# Mutations in a minibinder against an Odoribacter four-helix bundle protein

The starting design was a helical minibinder of 88 residues that laid its second and third helices against a four-helix bundle protein from Odoribacter.

Target sequence: MNRKLNIGEMQMWQDAENLVEEIYRQISDAGSYSFNRHFRRIVLAILGNLTESGHATSQPQYCAFLSAAESACNEIRHMLRTARYYRYLPNSVSDKLEEECRELALRIQGVIRNTESCFPVPAEKVKARKKRPKKNNNF

Starting binder sequence: MIDKKKFKKLVKKLAKIADAIKNDPKAKEIMKELVEDAKDLDPNFPRAAKAMLAAIIRLGLDYLKKRKGIDPKIIKAVEKLYKELMKA

The predicted pose of the binder on its target:
Amino acid sequence: MNRKLNIGEMQMWQDAENLVEEIYRQISDAGSYSFNRHFRRIVLAILGNLTESGHATSQPQYCAFLSAAESACNEIRHMLRTARYYRYLPNSVSDKLEEECRELALRIQGVIRNTESCFPVPAEKVKARKKRPKKNNNF
Amino acid sequence: MIDKKKFKKLVKKLAKIADAIKNDPKAKEIMKELVEDAKDLDPNFPRAAKAMLAAIIRLGLDYLKKRKGIDPKIIKAVEKLYKELMKA
């Protein structure tokens, strides 16, 4: 279902796009090839899950994609701590990116809390959905 | 919604554009890394794959436009590829 995005969802997508751009710019000059590629894959998964959430046909599916995007944000925060430990990035850059990831995760959580405004869904159908808590969920 | 054959063709076109960069080894390296990211995308999720490839191409385009000495034909080729993707 291609439904109109509300303000929270639009900001969420914009924040994700900005984060992807910043991460690509920063890690292209640092780290190892394999670390940087894995990092980029997780960041792109944020966009992929948010995109699928915009086309979800039920509240459980919508929340599953958003939860996967939130989990990807948390994985990026973990990878930034690794990048700091190995000095792949200056501390100021890592701090900024960690804060941006935290803010995006909070926005996703807020959008999840407001799902009733997006899906007038019967309660029985919501509980039947199976969830998969993985960083590679759907991507 | 983009089909798998069209998606793979677009990724191959991006790879050819990256290979065509001659006078900027760093730009060539960056564009090749973006090609590898694109190859990892799963066309079994065509909406996500299209959105992620669009982001990859846009980031490559923005990067190249900021570089001095990039052949304008390279920039135009990336722009054409982006337009082709958004029509799919």
């Amino acid at each position: 279902m291609n439904r109109k995005l509300n303000i929270g969802e639009m900001q969420m997508w914009q924040d994700a796009e900005n984060l992807v751009e910043e991460i690509y710019r920063q890690i292209s000059d640092a780290g190892s090839y394999s670390f940087n590629r894995h990092f980029r894959r997780i960041v792109l998964a944020i966009l992929g899950n948010l995109t699928e959430s915009g086309h979800a046909t039920s509240q459980p599916q919508y929340c599953a994609f958003l939860s996967a995007a939130e989990s990807a944000c948390n994985e990026i925060r973990h990878m930034l701590r690794t990048a700091r430990y190995y000095r792949y990035l200056p501390n100021s850059v890592s701090d900024k990116l960690e804060e941006e990831c935290r803010e995006l995760a909070l926005r996703i959580q807020g959008v999840i809390r407001n799902t009733e405004s997006c899906f007038p869904v019967p309660a029985e159908k919501v509980k039947a959905r199976k969830k998969r808590p993985k960083k590679n969920n759907n991507f | 919604m983009i089909d798998k054959k069209k998606f793979k063709k677009l990724v191959k076109k991006l790879a050819k554009i990256a290979d065509a960069i001659k006078n900027d080894p760093k730009a060539k390296e960056i564009m090749k890394e973006l090609v590898e990211d694109a190859k990892d995308l799963d066309p079994n999720f065509p909406r996500a794959a299209k959105a992620m490839l669009a982001a990859i191409i846009r980031l490559g385009l923005d990067y190249l436009k900021k570089r001095k000495g990039i052949d304008p034909k390279i920039i135009k080729a990336v722009e054409k590829l982006y337009k082709e993707l958004m029509k799919a």

Binder helix 2 presented acidic side chains to target Arg37, Arg40 and Arg41, and rested against target Tyr24 and Ser28. Helix 3 ran from target His55, past Gly48 and Leu44, to Glu21. All structures and binding outcomes here were computed, and none has been confirmed by experiment. Each variant was built on the current lead, the best design up to that point, and compared with it.

## Helix 3 and the loop leading into it

L59V shortened a helix 3 leucine that lay against target Glu21 and Tyr24. The variant was predicted to gain a great deal of affinity and became the current lead. Val59 touched the same residues. Elsewhere, binder Phe45 reached target Glu52, while binder Glu36 and Asp37 lost a salt bridge to target Arg37 and packing on target Arg40, respectively. The smaller side chain may have let the helix seat better, though the contacts did not explain so large a gain.

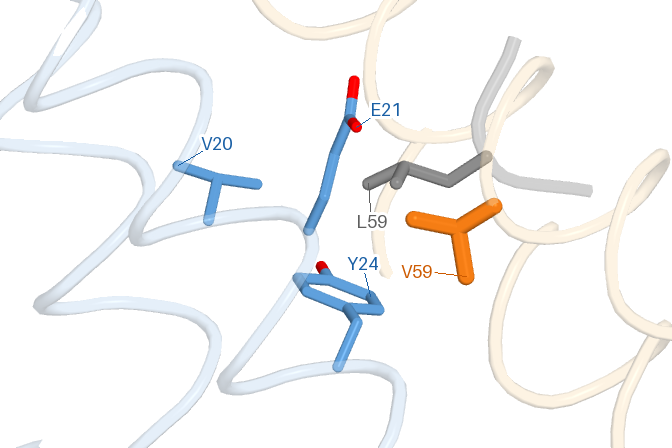
L59V beside target Val20, Glu21 and Tyr24, with the old side chain in gray, the new one in orange and target residues in blue. These views use one predicted model apiece and draw its polar contacts as dashes; the description keeps to bonds found in a majority of the models.

A48M enlarged a helix 3 alanine that sat against target Gly48 and Glu52, with a backbone hydrogen bond to the latter. In predicted binding, the advantage went to the current lead by a wide margin. Met48 kept those contacts, but binder Val59 came away from target Glu21. A glycine lets a neighboring helix approach closely, and methionine probably needed more room than that approach left.

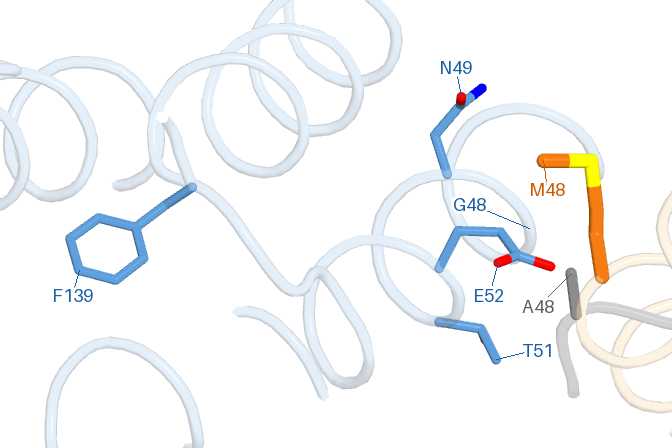
A48M with target Gly48, Asn49, Thr51, Glu52 and Phe139.

D40Q+A48R neutralized a helix 2 aspartate paired with target Arg37 and replaced the alanine over target Gly48 and Glu52. The binder was now predicted to engage the target far less readily. It shifted position, both new side chains only grazed the target, and binder Phe45 and Met52 parted from target Glu52 and Gly48, respectively. The bulk of arginine, the lost salt bridge or both could have been responsible.

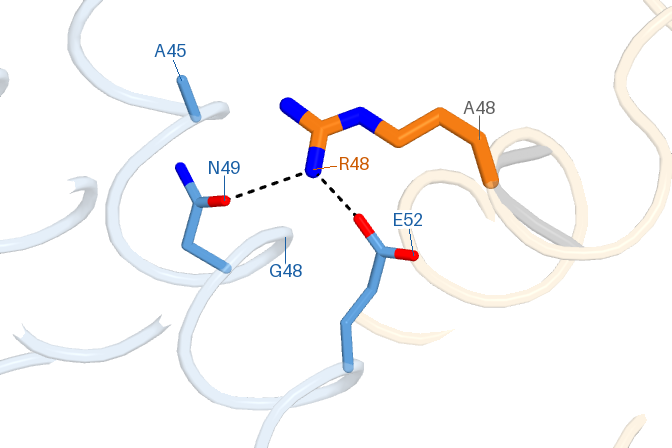
A48R near target Ala45, Gly48, Asn49 and Glu52, with the old binder superposed on the new pose.

F45W enlarged a binder loop residue that leaned on target Glu52 and Phe65. Modelled recognition of the target was intact but no better, so Phe45 stayed. Trp45 had the same partners, and although packing increased elsewhere, including binder Ile56 on target Tyr24, the larger ring seemed to offer no net benefit.

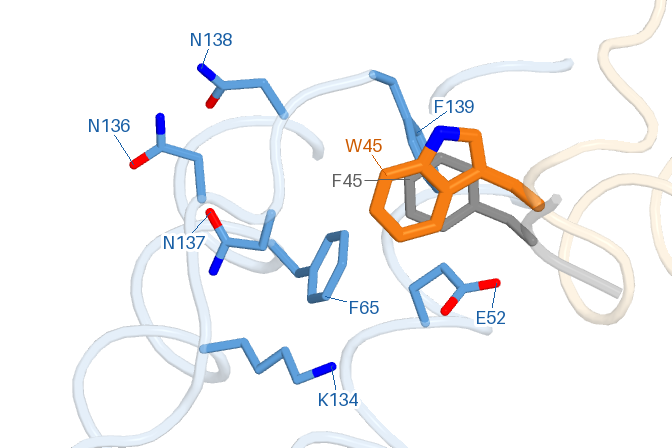
F45W among target Glu52, Phe65, Asn136 and Phe139.

M52Q put an amide in place of a helix 3 methionine that rested on target Leu44 and Gly48. With this mutation, predicted affinity rose, and it joined L59V in the current lead. Gln52 preserved the packing and added a hydrogen bond to the backbone of target Leu44. Glutamine has about the reach of methionine, so it probably filled the same space while supplying a polar anchor.

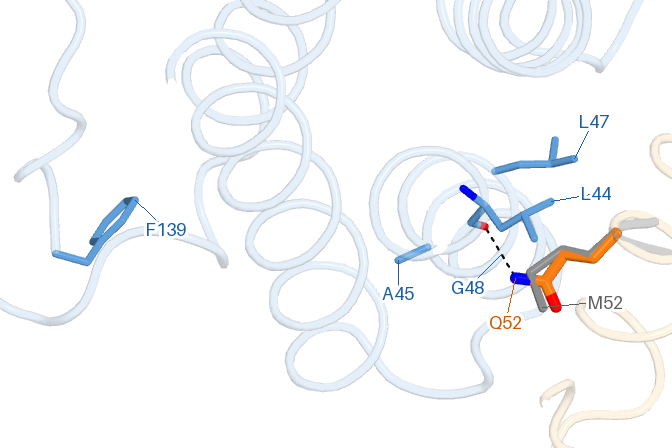
M52Q beside target Leu44, Ala45, Leu47 and Gly48.

A48S added a hydroxyl to the alanine facing target Gly48 and Glu52. This variant was computed to bind less tightly than the current lead. Ser48 made the same contacts, leaving no obvious cause. Even a small polar addition may have been awkward to bury where the helices met so closely.

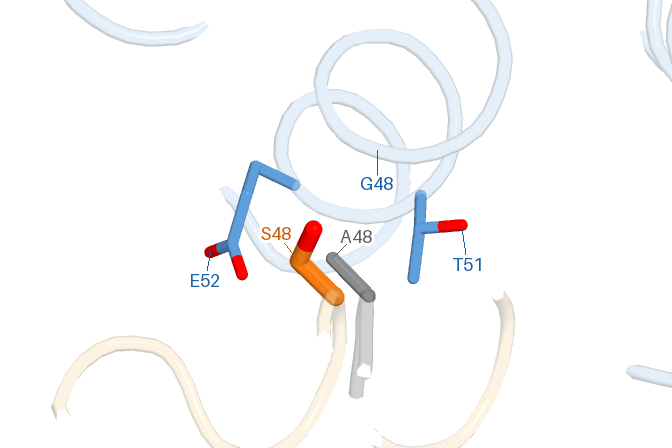
A48S opposite target Gly48, Thr51 and Glu52.

L34I+A48K changed a helix 2 leucine touching target Tyr24, along with the alanine on target Gly48 and Glu52. The variant was predicted to lose affinity and was dropped. Both positions kept their partners, and binder Arg47 gained a salt bridge to target Glu52, but binder Phe45 left that glutamate and binder Arg58 lost its bridge to target Glu21. Crowding by lysine would fit the earlier results, although the effect of Ile34 could not be separated.

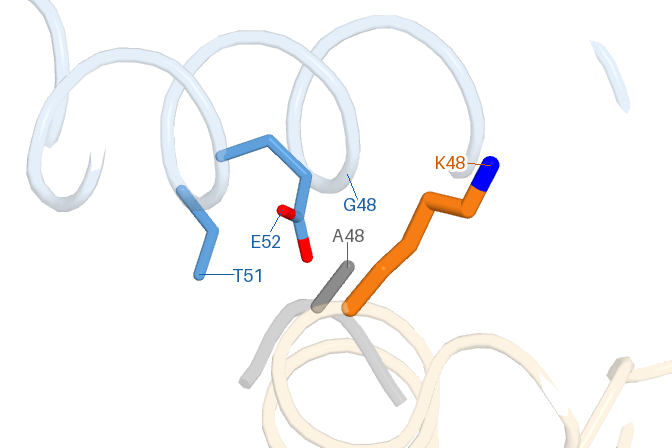
A48K with target Gly48, Thr51 and Glu52.

D42N removed the charge from a binder loop residue with no lasting target contact. Against the current lead, predicted binding was a tie, and the mutation was not kept. Asn42 also stayed clear of the target, while binder Ile56 picked up target Tyr24. The charge probably mattered little there.

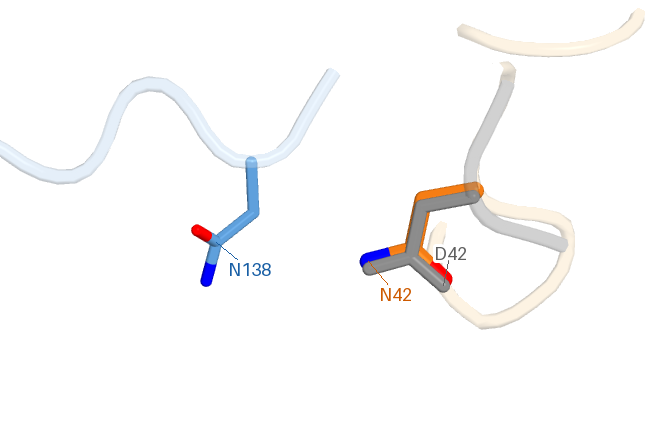
D42N near target Asn138.

Q52Y+R58H altered two helix 3 residues. Gln52 had touched target Leu44 and Gly48 and bonded to the Leu44 backbone, while Arg58 had formed salt bridges with target Glu17 and Glu21. The binder was now expected to bind far less readily. It could not be placed reliably on the target, so no new contacts could be assigned. Tyrosine may have been too bulky, or histidine too short and weakly charged to hold the glutamates.

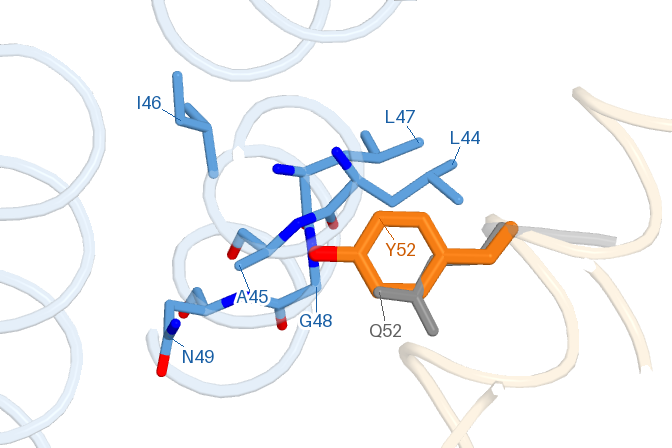
Q52Y beside target Leu44 through Asn49, with the variant superposed on the earlier design's pose.

D62Q replaced a helix 3 aspartate that only brushed target Arg25. Predicted recognition was essentially unchanged, and Asp62 stayed. Gln62 skimmed target Glu21 instead, and binder Ala51 settled against target Thr51. Trading one marginal contact for another apparently made little difference.

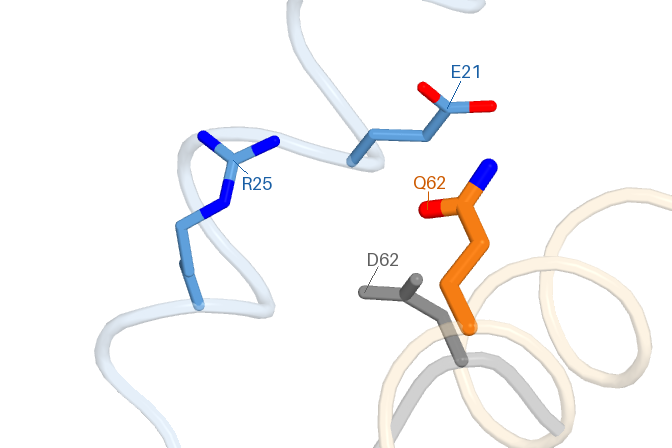
D62Q with target Glu21 and Arg25.

## Helix 2 and the surrounding positions

K26I+A51F changed a helix 2 lysine that grazed target Ser28 and a helix 3 alanine in faint contact with target Trp13, Leu47 and Thr51. With this pair, predicted affinity fell steeply. The binder docked differently, with Ile26 against target Glu21 and Arg25 and Phe51 lacking a stable partner. The ring may not have fitted the original arrangement, or isoleucine may have favored another.

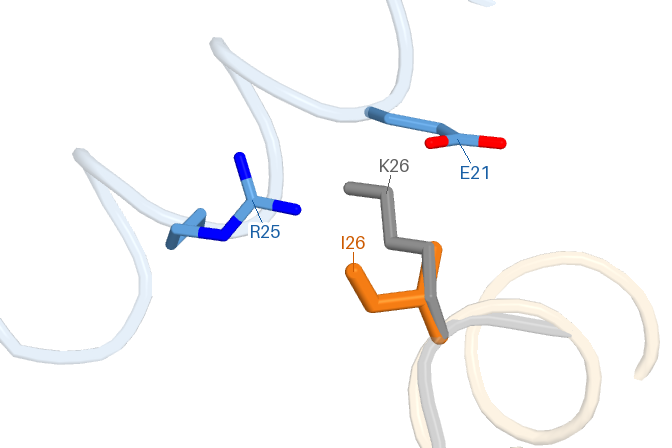
K26I near target Glu21 and Arg25, with the old binder superposed on the new pose.

D37N+L41F changed a helix 2 aspartate and a loop leucine. Asp37 had packed against and hydrogen-bonded to target Tyr24 while pairing with target Arg40, and Leu41 had just reached target Leu44. The variant was computed to bind much less tightly than the current lead. Neither new residue held a contact, and binder Leu34 and Phe45 lost target Tyr24 and Glu52, respectively. New contacts, including binder Glu33 on target Tyr24, did not compensate. Loss of the carboxylate was a plausible cause, though Phe41 may have contributed.

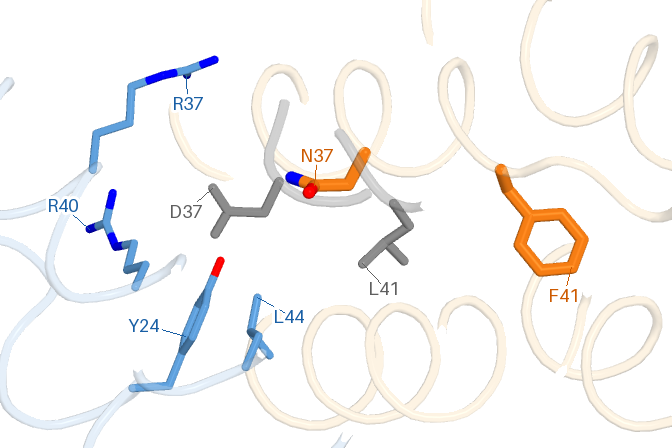
D37N+L41F with target Tyr24, Arg37, Arg40 and Leu44.

K6L replaced a helix 1 lysine that lay away from the target. The variant was predicted to keep the affinity of the current lead and was not adopted. Leu6 made no contact either, which probably explained the tie, although binder Glu36 gained a backbone hydrogen bond to target Arg37 and binder Ala51 met target Thr51.

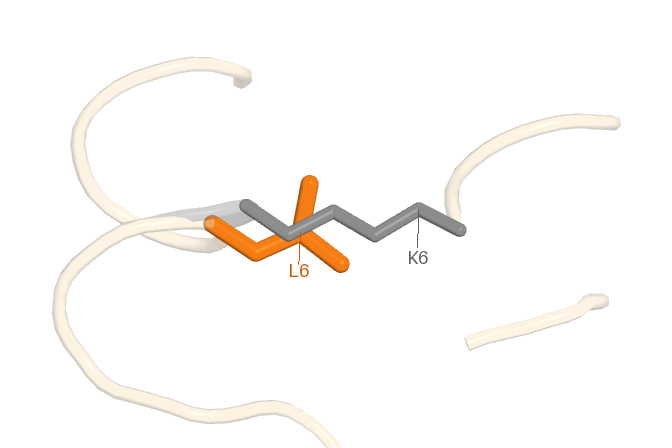
K6L, with no target residue close enough to be drawn.

E33Q neutralized a helix 2 glutamate that formed a salt bridge with target Arg40. The predicted binding comparison was a draw, and Glu33 remained. Gln33 gave up the bridge and lay against target Tyr33. This charge seemed dispensable, perhaps because binder Asp37 still paired with the same arginine.

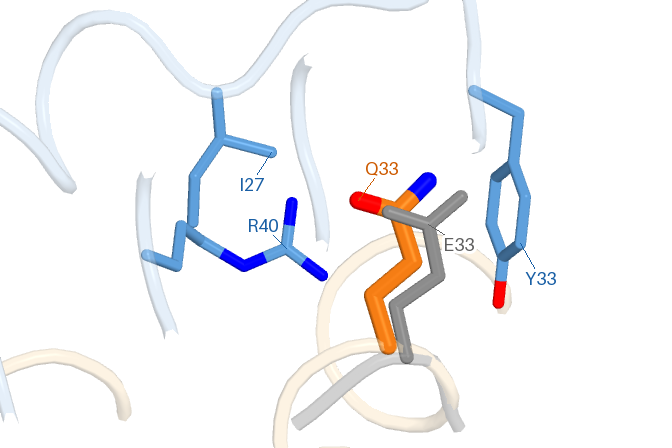
E33Q among target Ile27, Tyr33 and Arg40.

## The start of helix 3

R47E+A48G reversed the charge of an arginine resting on target His55 and removed the methyl group that touched target Gly48 and Glu52. The binder was predicted to bind about as before, and neither mutation was carried forward. Glu47 still lay on target His55, and both new residues made backbone hydrogen bonds to target Glu52. The alanine's packing disappeared, while binder Ala51 met target Thr51. A smaller residue appeared tolerable, though the two mutations could have offset each other.

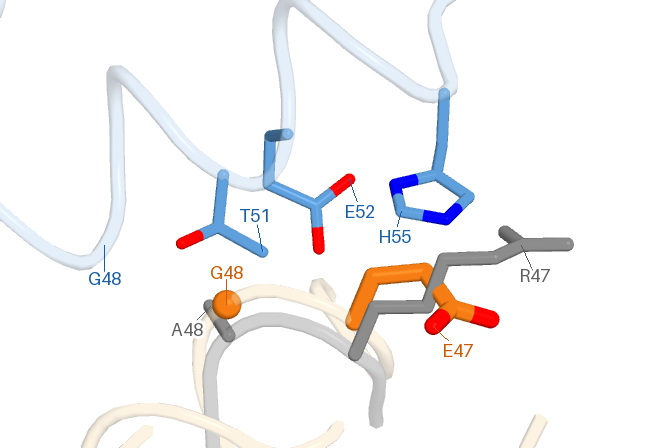
R47E+A48G facing target Gly48, Thr51, Glu52 and His55.

A48H put a ring in place of the alanine over target Gly48 and Glu52. Modelled recognition of the target was much poorer. His48 retained the alanine's contacts, and target Glu52 gained a salt bridge from binder Arg47 but lost binder Phe45, as in the variant containing A48K. This again suggested too little space for a larger side chain.

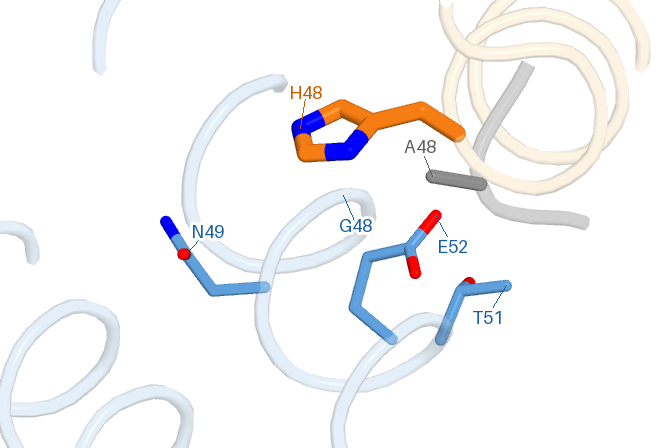
A48H beside target Gly48, Asn49, Thr51 and Glu52.

## Helix 2 against target Tyr24 and Ser28

D37Q lengthened and neutralized the aspartate that engaged target Tyr24 and Arg40. With this mutation, computed affinity fell. Gln37 kept the hydrogen bond to the tyrosine but no longer packed against it, and touched the arginine without a salt bridge. Together with the variant containing D37N, this suggested that a short, negatively charged side chain suited the site.

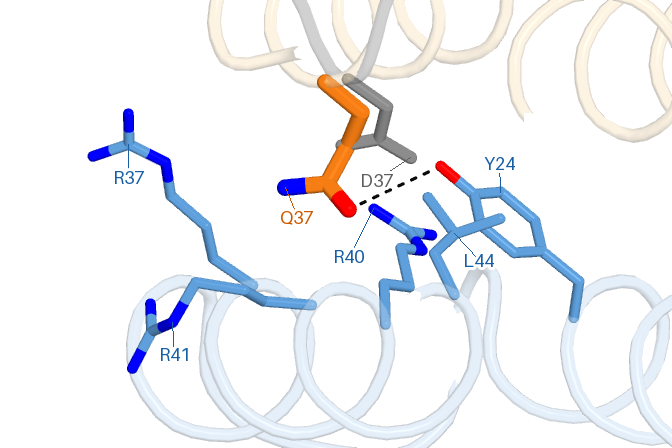
D37Q among target Tyr24, Arg37, Arg40, Arg41 and Leu44.

K26Y replaced the lysine that lightly touched target Ser28. The variant was predicted to bind about as tightly as the current lead, which was retained. Tyr26 hydrogen-bonded to target Asp29, and binder Ala51, Ile56 and Arg58 gained packing. A bond at the rim of an interface competes with water, which may be why it added little.

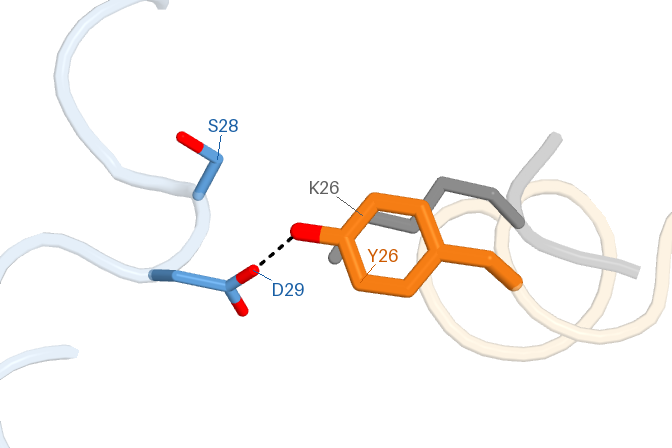
K26Y next to target Ser28 and Asp29.

E29K+L34Y reversed the charge of a helix 2 glutamate with no regular target partner and replaced the leucine on target Tyr24. The variant was predicted to gain affinity and became the current lead. Lys29 stayed off the target, whereas Tyr34 kept target Tyr24 and added both packing and a hydrogen bond with target Ser28. Target Asp29 gained a salt bridge from binder Lys26 and packing from binder Ile30, and binder Ala51 met target Leu47. The reach and hydroxyl of tyrosine offered a plausible explanation, but neither mutation was tested alone.

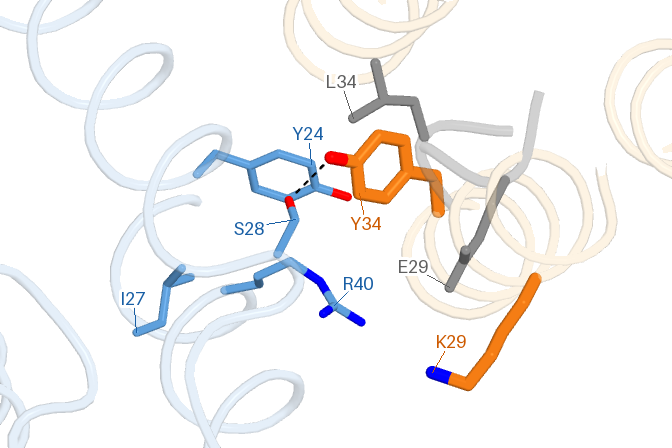
E29K+L34Y with target Tyr24, Ile27, Ser28 and Arg40.

## The interface as a whole

The best design overall carried E29K+L34Y+M52Q+L59V. It was predicted to bind far better than the starting design, and its interface was modelled with confidence.

Final binder sequence: MIDKKKFKKLVKKLAKIADAIKNDPKAKKIMKEYVEDAKDLDPNFPRAAKAQLAAIIRVGLDYLKKRKGIDPKIIKAVEKLYKELMKA

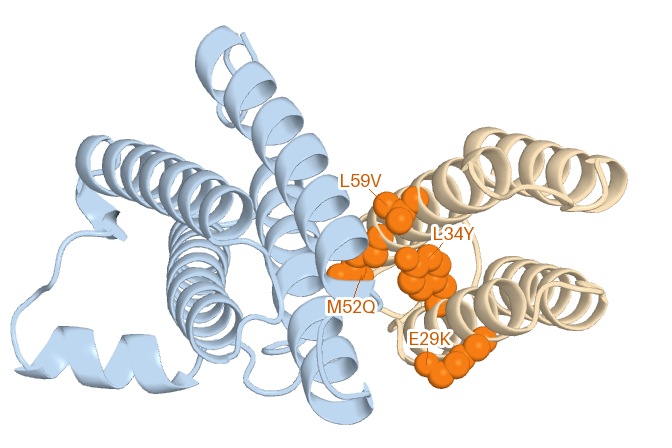
The whole final complex, with the target in pale blue, the binder in pale orange and the side chains that differ from the start as orange spheres.

On binder helix 3, the predictions favored a close fit. Valine was preferred to leucine at position 59, against target Glu21 and Tyr24, and glutamine to methionine at 52, where it could bond to the backbone of target Leu44. Position 48, opposite target Gly48, was best kept small: every variant with something larger than alanine there fared worse. Aromatic residues at binder positions 51 and 52 also looked risky, as did giving up Arg58 and its salt bridges to target Glu17 and Glu21, although each was tested only alongside another mutation.

On binder helix 2, the predictions favored aspartate at 37, engaging target Tyr24 and Arg40, over a neutral amide. They also favored tyrosine at 34, spanning target Tyr24 and Ser28, at least in the company of binder Lys29. The single mutations at binder positions 6, 26, 33, 42, 45 and 62 made little difference. Overall, the modelled target preferred compact side chains where the helices met, hydrogen bonds backed by packing, and a well-placed negative charge at its Arg40, with no added bulk over its Gly48.